# Changes to an antibody Fv directed at a PepSY domain-containing protein

The target was a PepSY domain-containing protein from Xanthomonadaceae.

Target sequence: MQGVPALEIDGARVAARIGLELPVFRRLMDQGRIAVLCERGTGEDEGTWRATFYYGRQRARFLVDRRGRVVDID

Starting Fv (VH and VL): VH: EVQLVQSGAEVKKPGESLKISCKGSGYTFTSYWIGWVRQMPGKGLEWMGDIDPDDSFIYYSEKFKVQVTISADKSISTAYLQWSSLKASDTAMYYCARLVGKNASIMDYWGQGTLVTVSS VL: DIVMTQTPLSLSVTPGQPASISCRSSQSLFNVLRRQNLHWYLQKPGQSPQLLIYEVSNRFEGVPDRFSGSGSGTDFTLKISRVEAEDVGVYYCMQSGSTQPTFGQGTKVEIK

In silico complex, binder last:
């Protein structure tokens, strides 16, 4: 749980990708209405992470590379 | 052409397990949620749950979440609905559908249905 | 859960005459994105359901323009301007504005 890259991703960036205003996104996060799934890369992708944020069925997905850079992905 | 093809009709006894399938073709399977809908004989439609097959994230209907398991195998473009112990009240038609739209909530293509009959 | 109530539950229509189906939700279907996720499906006899109208008023591809949807908030209507024999079946509204989508009970449309 601690050190999970999804918790380090800028909330404004996630809100924008889902199409929510930041205060609304933060309220939904506080209410537990944003689901977060973090997947650790394996094999060739060792050291990377894929983070997915769900508001309902809408998703915003990010790759965190081996250097810690956050890249938007589909 | 987008198709959802479901496994064939099943006749089972109470207490038996069952896993039915929904195979998607003609589109990128991992780009769309798959939902399951129950229709009891002579009754209306009931949403059971849906899955993002890319990461297996699932929403269940509160009514069905302790009764069924939804899963997917993206390597073969297939979603599943399963029971560990069938009851006679599980007798119904079961549909899968692809979810589309900005909210991934619109069921544009439906499978042909799988009739499950549970009787002693 | 949001309860969707359809009226009437059964409708018998003379061919060529209009039909109207009401769908009422127990809560407003506006969400934080200001979208109303209310959809209409038709299940013809012996067939799987098919999408007719999405997001209140948008006709799905291939749906004849005699079908129209309207409404907002809690009250929604599907209209068929001139009912044809191929329109028989059960019509369902569905809300998908929450993580728990729900269908109405269905409205059976028959030709008399």
């Amino acid at each position: 749980m601690q050190g999970v890259p999804a918790l380090e991703i800028d909330g404004a960036r996630v809100a924008a990708r889902i199409g929510l205003e930041l205060p609304v996104f933060r309220r939904l996060m506080d209410q537990g209405r944003i689901a977060v799934l973090c997947e650790r890369g394996t094999g060739e992708d060792e050291g990377t992470w894929r983070a997915t944020f769900y508001y309902g069925r809408q998703r915003a997905r990010f790759l965190v590379d081996r250097r810690g850079r956050v890249v938007d992905i589909d | 052409e987008v198709q959802l093809v479901q496994s064939g009709a099943e006749v089972k006894k109470p207490g038996e397990s069952l896993k039915i399938s929904c195979k998607g073709s003609g589109y990128t399977f991992t780009s769309y949620w798959i939902g399951w809908v129950r229709q009891m004989p002579g009754k209306g439609l009931e949403w059971m749950g849906d899955i993002d097959p890319d990461d297996s994230f699932i929403y269940y209907s509160e009514k069905f979440k302790v009764q069924v398991t939804i899963s997917a195998d993206k390597s073969i473009s297939t979603a599943y609905l399963q029971w560990s112990s069938l009851k006679a009240s599980d007798t119904a038609m079961y549909y899968c559908a692809r979810l589309v739209g900005k909210n991934a909530s619109i069921m544009d293509y439906w499978g042909q249905g799988t009739l499950v009959t549970v009787s002693s | 859960d949001i309860v969707m109530t359809q009226t009437p539950l059964s409708l018998s229509v003379t061919p060529g005459q209009p039909a109207s189906i009401s769908c009422r939700s127990s809560q407003s279907l506006f969400n934080v994105l200001r979208r109303q996720n209310l959809h209409w499906y038709l299940q013809k006899p012996g067939q799987s359901p098919q999408l007719l109208i999405y997001e209140v008023s948008n006709r799905f591809e291939g749906v004849p323009d005699r079908f129209s949807g309207s409404g907002s908030g809690t009250d929604f209507t599907l209209k068929i301007s001139r009912v044809e024999a191929e329109d028989v079946g059960v019509y369902y509204c569905m809300q998908s504005g929450s993580t728990q989508p729900t269908f109405g009970q269905g409205t059976k449309v028959e030709i008399k």

All structures and effects on binding described here were computed, and are plausible estimates rather than measurements.

## CDR-H1 and CDR-L1 at the target's tyrosines

Round 1 tested H:W33F (H: and L: mark the binder's heavy and light chains, target residues have no prefix, and each chain is numbered sequentially). The CDR-H1 tryptophan lay against Y54 and R57 and hydrogen-bonded to the R57 backbone. Predicted affinity fell, and the starting design was kept. The variant could not be placed reliably, perhaps because phenylalanine has a smaller ring and no side-chain hydrogen-bond donor.

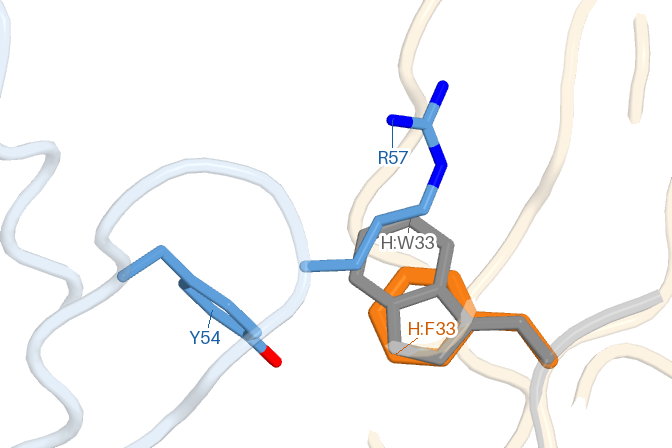
H:W33F overlaid on the earlier pose, with the old side chain gray, the new one orange, and target Y54 and R57 blue. In every panel, a dashed line is a polar contact in that particular model; the discussion ignores those that don't recur across predictions.

Round 2 introduced L:V32E in CDR-L1, where valine rested against L20, V24 and Y55. The variant ranked higher and became the best design so far. Glutamate kept those contacts and added a hydrogen bond to Y55. Its methylene groups probably stood in for valine, while its polar end suited the tyrosine.

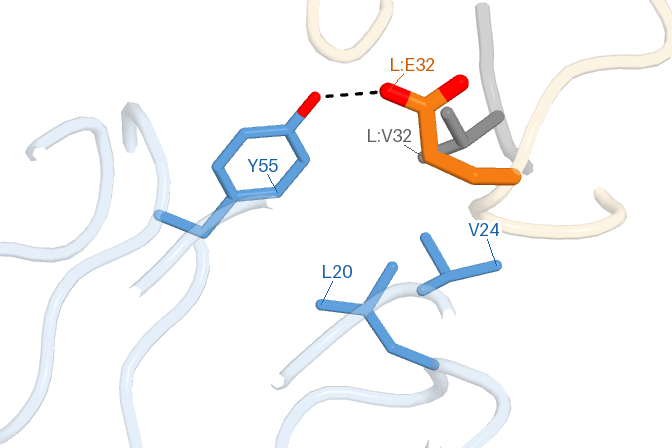
L:V32E with target L20, V24 and Y55.

Round 3 combined H:W33E/H:F57K/L:E32V. H:W33 had contacted Y54 and R57, H:F57 in CDR-H2 had covered A35, L37 and Y54, and L:E32 had made the contacts just described. The variant came out far behind in the prediction, with no dependable binding mode. Putting charges in place of aromatic rings and undoing the previous gain could each have contributed.

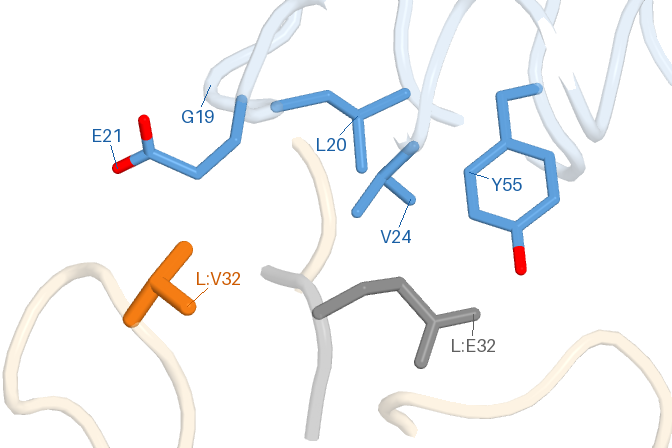
L:E32V overlaid on the earlier pose, near target G19, L20, E21, V24 and Y55.

## CDR-H2 and CDR-H3 at the target's arginines

In round 4, H:S105D replaced a CDR-H3 serine that only grazed R57. Predicted affinity rose, and the change was carried forward with L:V32E. The aspartate made no persistent contact with the target, so contacts did not explain the gain. Longer-range attraction to this arginine-rich surface was one possibility.

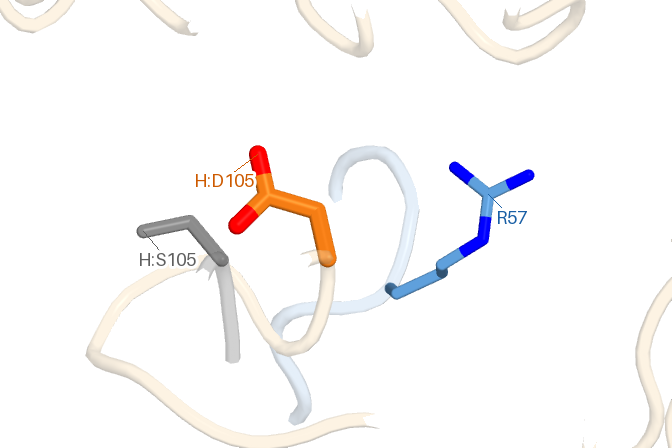
H:S105D with target R57.

Round 5 tested H:F57S/H:A104Q/L:R35Y. H:F57 had sat against A35 and Y54, H:A104 in CDR-H3 against R57, and L:R35 in CDR-L1 just within reach of Q58. This combination ranked far lower, and its position on the target was uncertain. Loss of the phenyl ring or crowding beside R57 might have been responsible, but the effects were not separated.

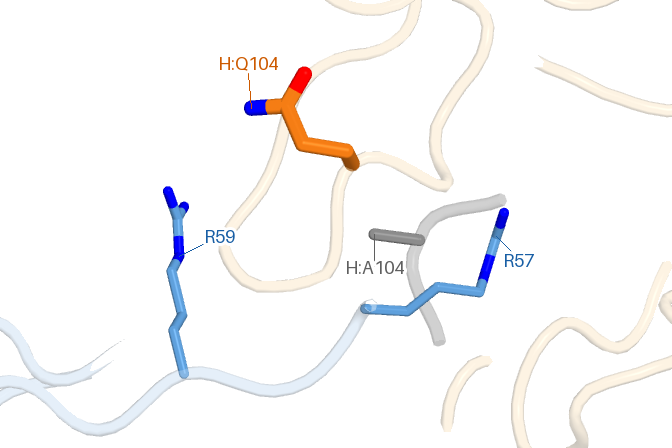
H:A104Q with target R57 and R59.

Round 6 altered CDR-H2 with H:D54Q/H:Y59M. The aspartate had formed salt bridges with R50 and R61, while the tyrosine had lain along G56 and R57 and hydrogen-bonded to the G56 backbone. Predicted affinity fell sharply, and no reliable complex emerged. Glutamine lacks the charge and methionine the ring and hydroxyl, so either loss could have mattered.

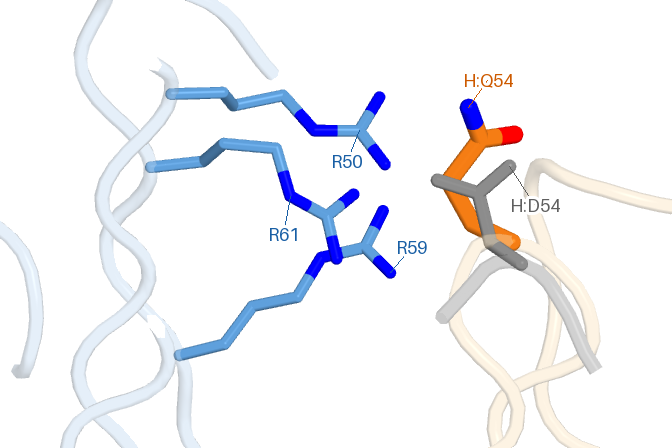
H:D54Q with target R50, R59 and R61.

## Nonpolar patches and the edge of the interface

The change in round 7 was L:L33S, at a CDR-L1 leucine touching G19, L20 and Y55. It ranked lower than the best design so far. Serine only brushed L20, and L:E32 lost its backbone hydrogen bond with Y55, although H:F57 gained contact with L37. The leucine's nonpolar bulk probably filled this patch and helped position its neighbour.

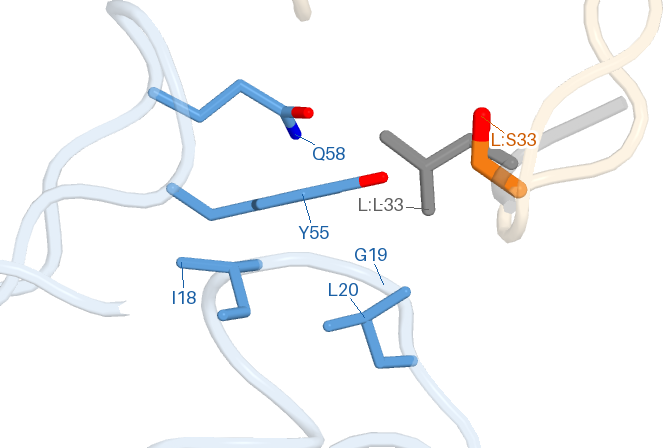
L:L33S with target I18, G19, L20, Y55 and Q58.

Round 8 made H:T30S in CDR-H1, where threonine had marginal contact with R59. Predicted affinity was essentially unchanged, and threonine was retained. Serine had no lasting contact with the target, and the missing methyl group appeared to matter little.

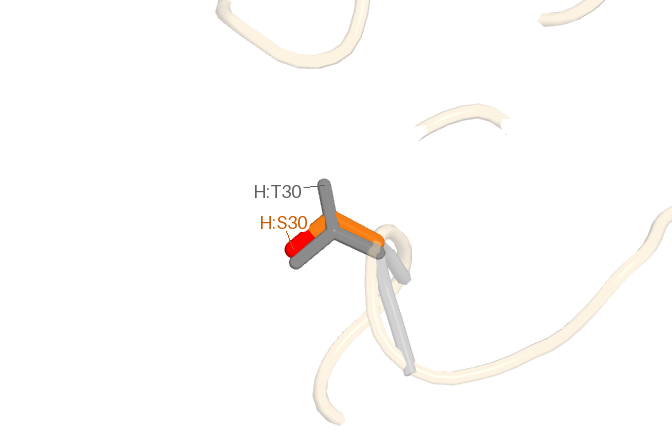
H:T30S, with no target residue near enough to be drawn.

Round 9 paired H:F57S/L:S98T. The phenylalanine had covered A35 and Y54, and the CDR-L3 serine had made a backbone hydrogen bond with R57. The pair finished far behind in the prediction and had no well-defined placement. As in rounds 3 and 5, removal of the H:F57 ring accompanied a large loss. This suggested that the ring mattered, although it was never changed alone.

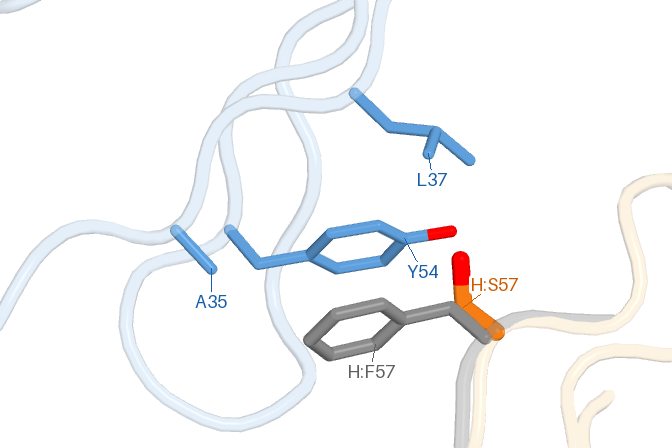
H:F57S overlaid on the earlier pose, near target A35, L37 and Y54.

Round 10 tested H:W33E/L:E32V/L:S98G. H:W33 had contacted Y54 and R57, and both it and L:S98 had hydrogen-bonded with R57. In the best design so far, L:E32 now lay against V24, L28 and Y55, hydrogen-bonded with Y55 and formed a salt bridge with target R33. A steep fall in predicted affinity followed, with no trustworthy structure. Lost aromatic contact, a lost salt bridge and a more flexible CDR-L3 were all possible causes.

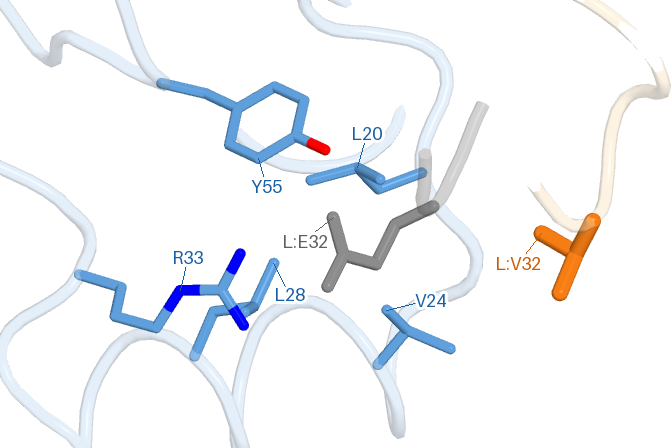
L:E32V overlaid on the earlier pose, near target L20, V24, L28, R33 and Y55.

## Charged positions in CDR-H2 and CDR-L1

Round 11 introduced H:D55R/H:N103T. H:D55 had touched L37, hydrogen-bonded to Y54 and paired with R61, while sitting close to the similarly charged E39. H:N103 in CDR-H3 had only skimmed R57 and Q58. The variant ranked much lower, and its binding mode was unresolved. Arginine might have suited E39, but its bulk and charge were probably unwelcome beside R61. A cost from the threonine could not be excluded.

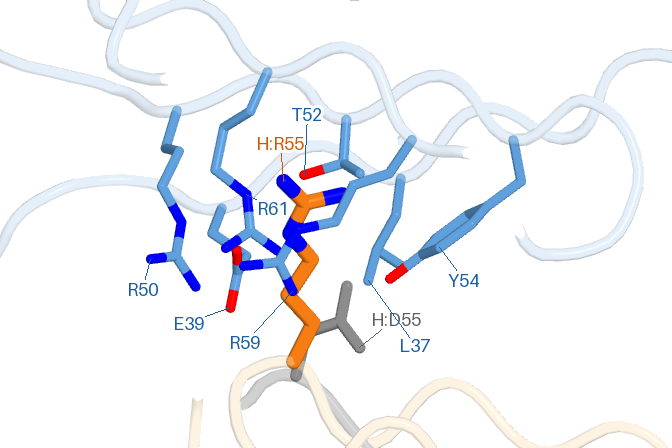
H:D55R overlaid on the earlier pose, near target L37, E39, R50, T52, Y54, R59 and R61.

In round 12, H:D50R/H:L99H changed the surroundings of R57. H:D50 in CDR-H2 had lain against that arginine in a salt bridge, whereas H:L99 in CDR-H3 scarcely reached it. Predicted affinity dropped greatly, and the Fv found no convincing position. Turning an ion pair into a meeting of positive charges was the likeliest cause, though the histidine's share was unknown.

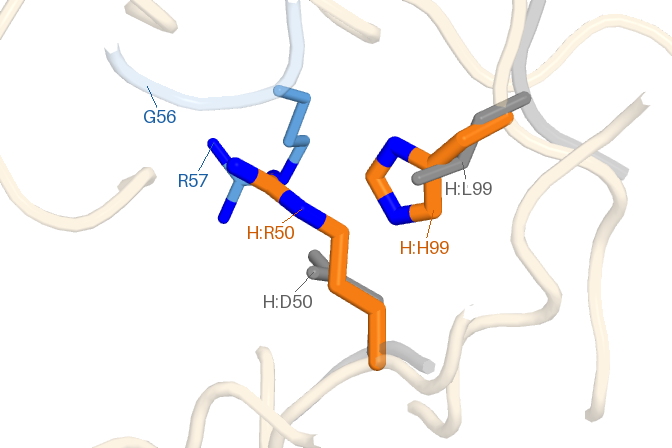
H:D50R/H:L99H overlaid on the earlier pose, near target G56 and R57.

Round 13 tested L:R35Y alone, at the arginine that lightly touched Q58. It came out behind in the prediction. Tyrosine touched Q58 just as lightly, but L:E32 lost its backbone hydrogen bond with Y55, and L:L33 lost contact with G19. The arginine may therefore have acted indirectly, by supporting the shape of CDR-L1.

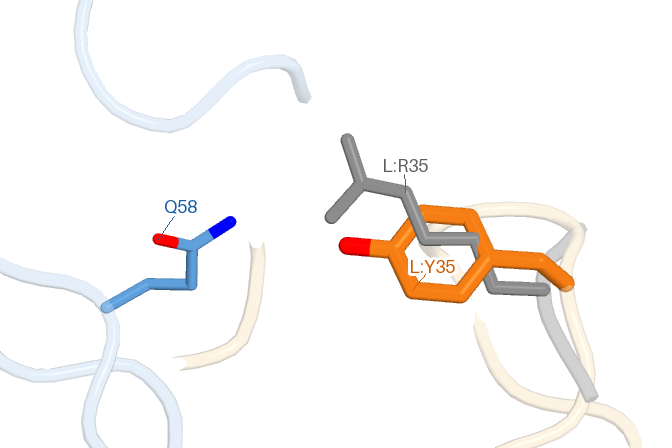
L:R35Y with target Q58.

## The loops around target Y54, R57 and Q58

Round 14 combined H:N103D/L:P101L. The asparagine had been at the fringe of R57 and Q58, and the CDR-L3 proline had rested on R57. The pair ranked higher and joined L:V32E and H:S105D in the best design so far. H:D103 remained peripheral and L:L101 kept the R57 contact, while L:T99 gained a backbone hydrogen bond with R57 and H:F57 reached L37. Replacing the rigid proline may have let CDR-L3 settle, or the added negative charge may have helped.

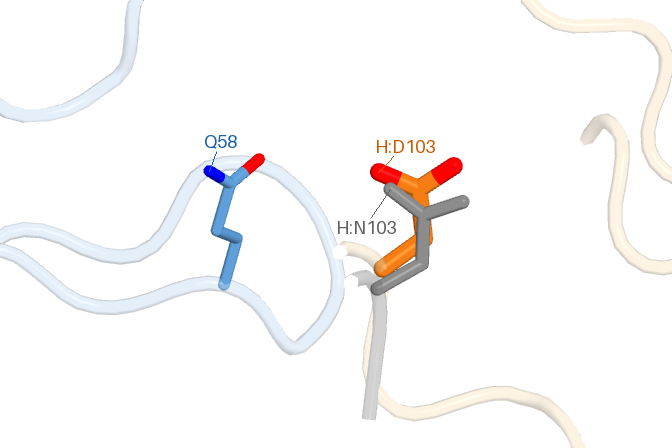
H:N103D with target Q58.

Round 15 applied H:W33F to this new background, in which tryptophan still contacted Y54 and R57 and hydrogen-bonded to the R57 backbone. Predicted affinity fell by a wide margin. Phenylalanine only grazed Y54 and R59. H:D50 and H:A104 no longer pressed against R57, nor H:D52 against Y54. A new salt bridge from H:D52 to R61 and a hydrogen-bonded contact from H:D103 to Q58 did not compensate. In this setting, the smaller ring apparently loosened the fit around R57.

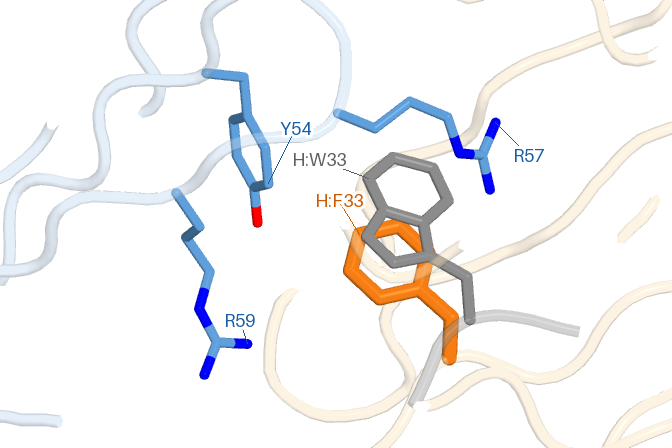
H:W33F with target Y54, R57 and R59.

Round 16 restored starting residues through H:D103N/L:E32V/L:L101P. H:D103 had skimmed R57 and Q58, L:E32 had engaged V24, L28, R33 and Y55, and L:L101 had lain against R57. The variant ranked far lower. H:N103 stayed peripheral, valine kept only nonpolar contact with Y55, proline hardly reached R57, and L:L33 lost G19. Weakened contacts in both light-chain loops probably contributed.

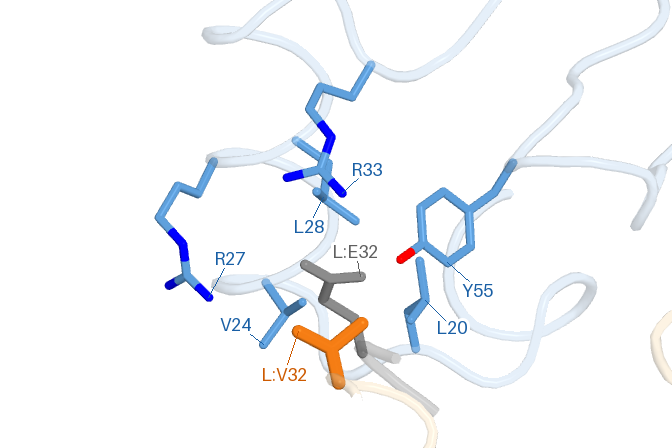
L:E32V with target L20, V24, R27, L28, R33 and Y55.

Round 17 tested H:W33F/H:D55N/H:D103G. H:W33 had contacted Y54 and R57 and bonded to the R57 backbone, H:D55 had engaged L37, Y54 and R61 close to E39, and H:D103 had brushed R57 and Q58. The variant came out ahead in the prediction, and all three changes were kept.

Here H:F33 lay against both Y54 and R57, though without the hydrogen bond. H:N55 kept the L37 contact and the hydrogen bond to Y54, giving up the R61 salt bridge but removing the like charge beside E39. H:G103 made a backbone hydrogen bond with Q58, as did H:T30 with R59. H:D105 now met R57 in a salt bridge, while H:A104 lost contact with it. Glycine may have let CDR-H3 rearrange around R57 and so accommodate a phenylalanine that had been costly alone, but no single change could be credited.

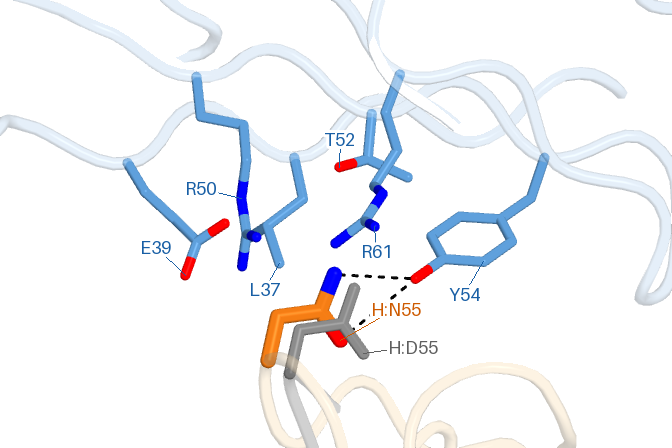
H:D55N with target L37, E39, R50, T52, Y54 and R61.

## The interface as a whole

The best design overall came from round 17 and carried H:W33F/H:D55N/H:N103G/H:S105D/L:V32E/L:P101L relative to the start. It ranked far higher than the starting Fv, and its interface was predicted with moderate confidence.

Final Fv: VH: EVQLVQSGAEVKKPGESLKISCKGSGYTFTSYFIGWVRQMPGKGLEWMGDIDPDNSFIYYSEKFKVQVTISADKSISTAYLQWSSLKASDTAMYYCARLVGKGADIMDYWGQGTLVTVSS VL: DIVMTQTPLSLSVTPGQPASISCRSSQSLFNELRRQNLHWYLQKPGQSPQLLIYEVSNRFEGVPDRFSGSGSGTDFTLKISRVEAEDVGVYYCMQSGSTQLTFGQGTKVEIK

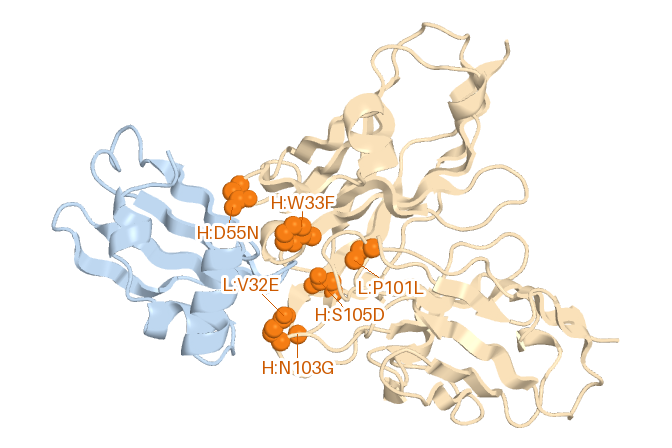
The whole final complex, with the target pale blue, the binder pale orange, and side chains that differ from the start as orange spheres.

The predictions favored a binder that surrounded R57 with acidic and nonpolar side chains. Aspartates at H:50 and H:105 supplied salt bridges, while aromatic rings at H:33 and H:59 and leucine at L:101 lay against the arginine. Further aspartates met R59 from H:52, and R50 and R61 from H:54. Phenylalanine at H:57 covered A35 and Y54. Near the acidic E39, a neutral asparagine at H:55 was compatible with a gain, together with glycine at H:103. Many of these preferences were inferred from modelled contacts or combined changes.

Single changes gave more direct support in CDR-L1. The predictions favored glutamate over valine at L:32, where it could reach Y55 and R33, and leucine over serine at L:33, against G19, L20 and Y55. They also favored arginine over tyrosine at L:35, despite its slight direct contact.

The predictions disfavored variants that placed arginine at H:50 or H:55, removed the ring at H:33 or H:57, or gave up the H:54 charge and H:59 tyrosine together. Phenylalanine in place of tryptophan at H:33 was disfavored alone, and came out ahead only alongside the changes at H:55 and H:103.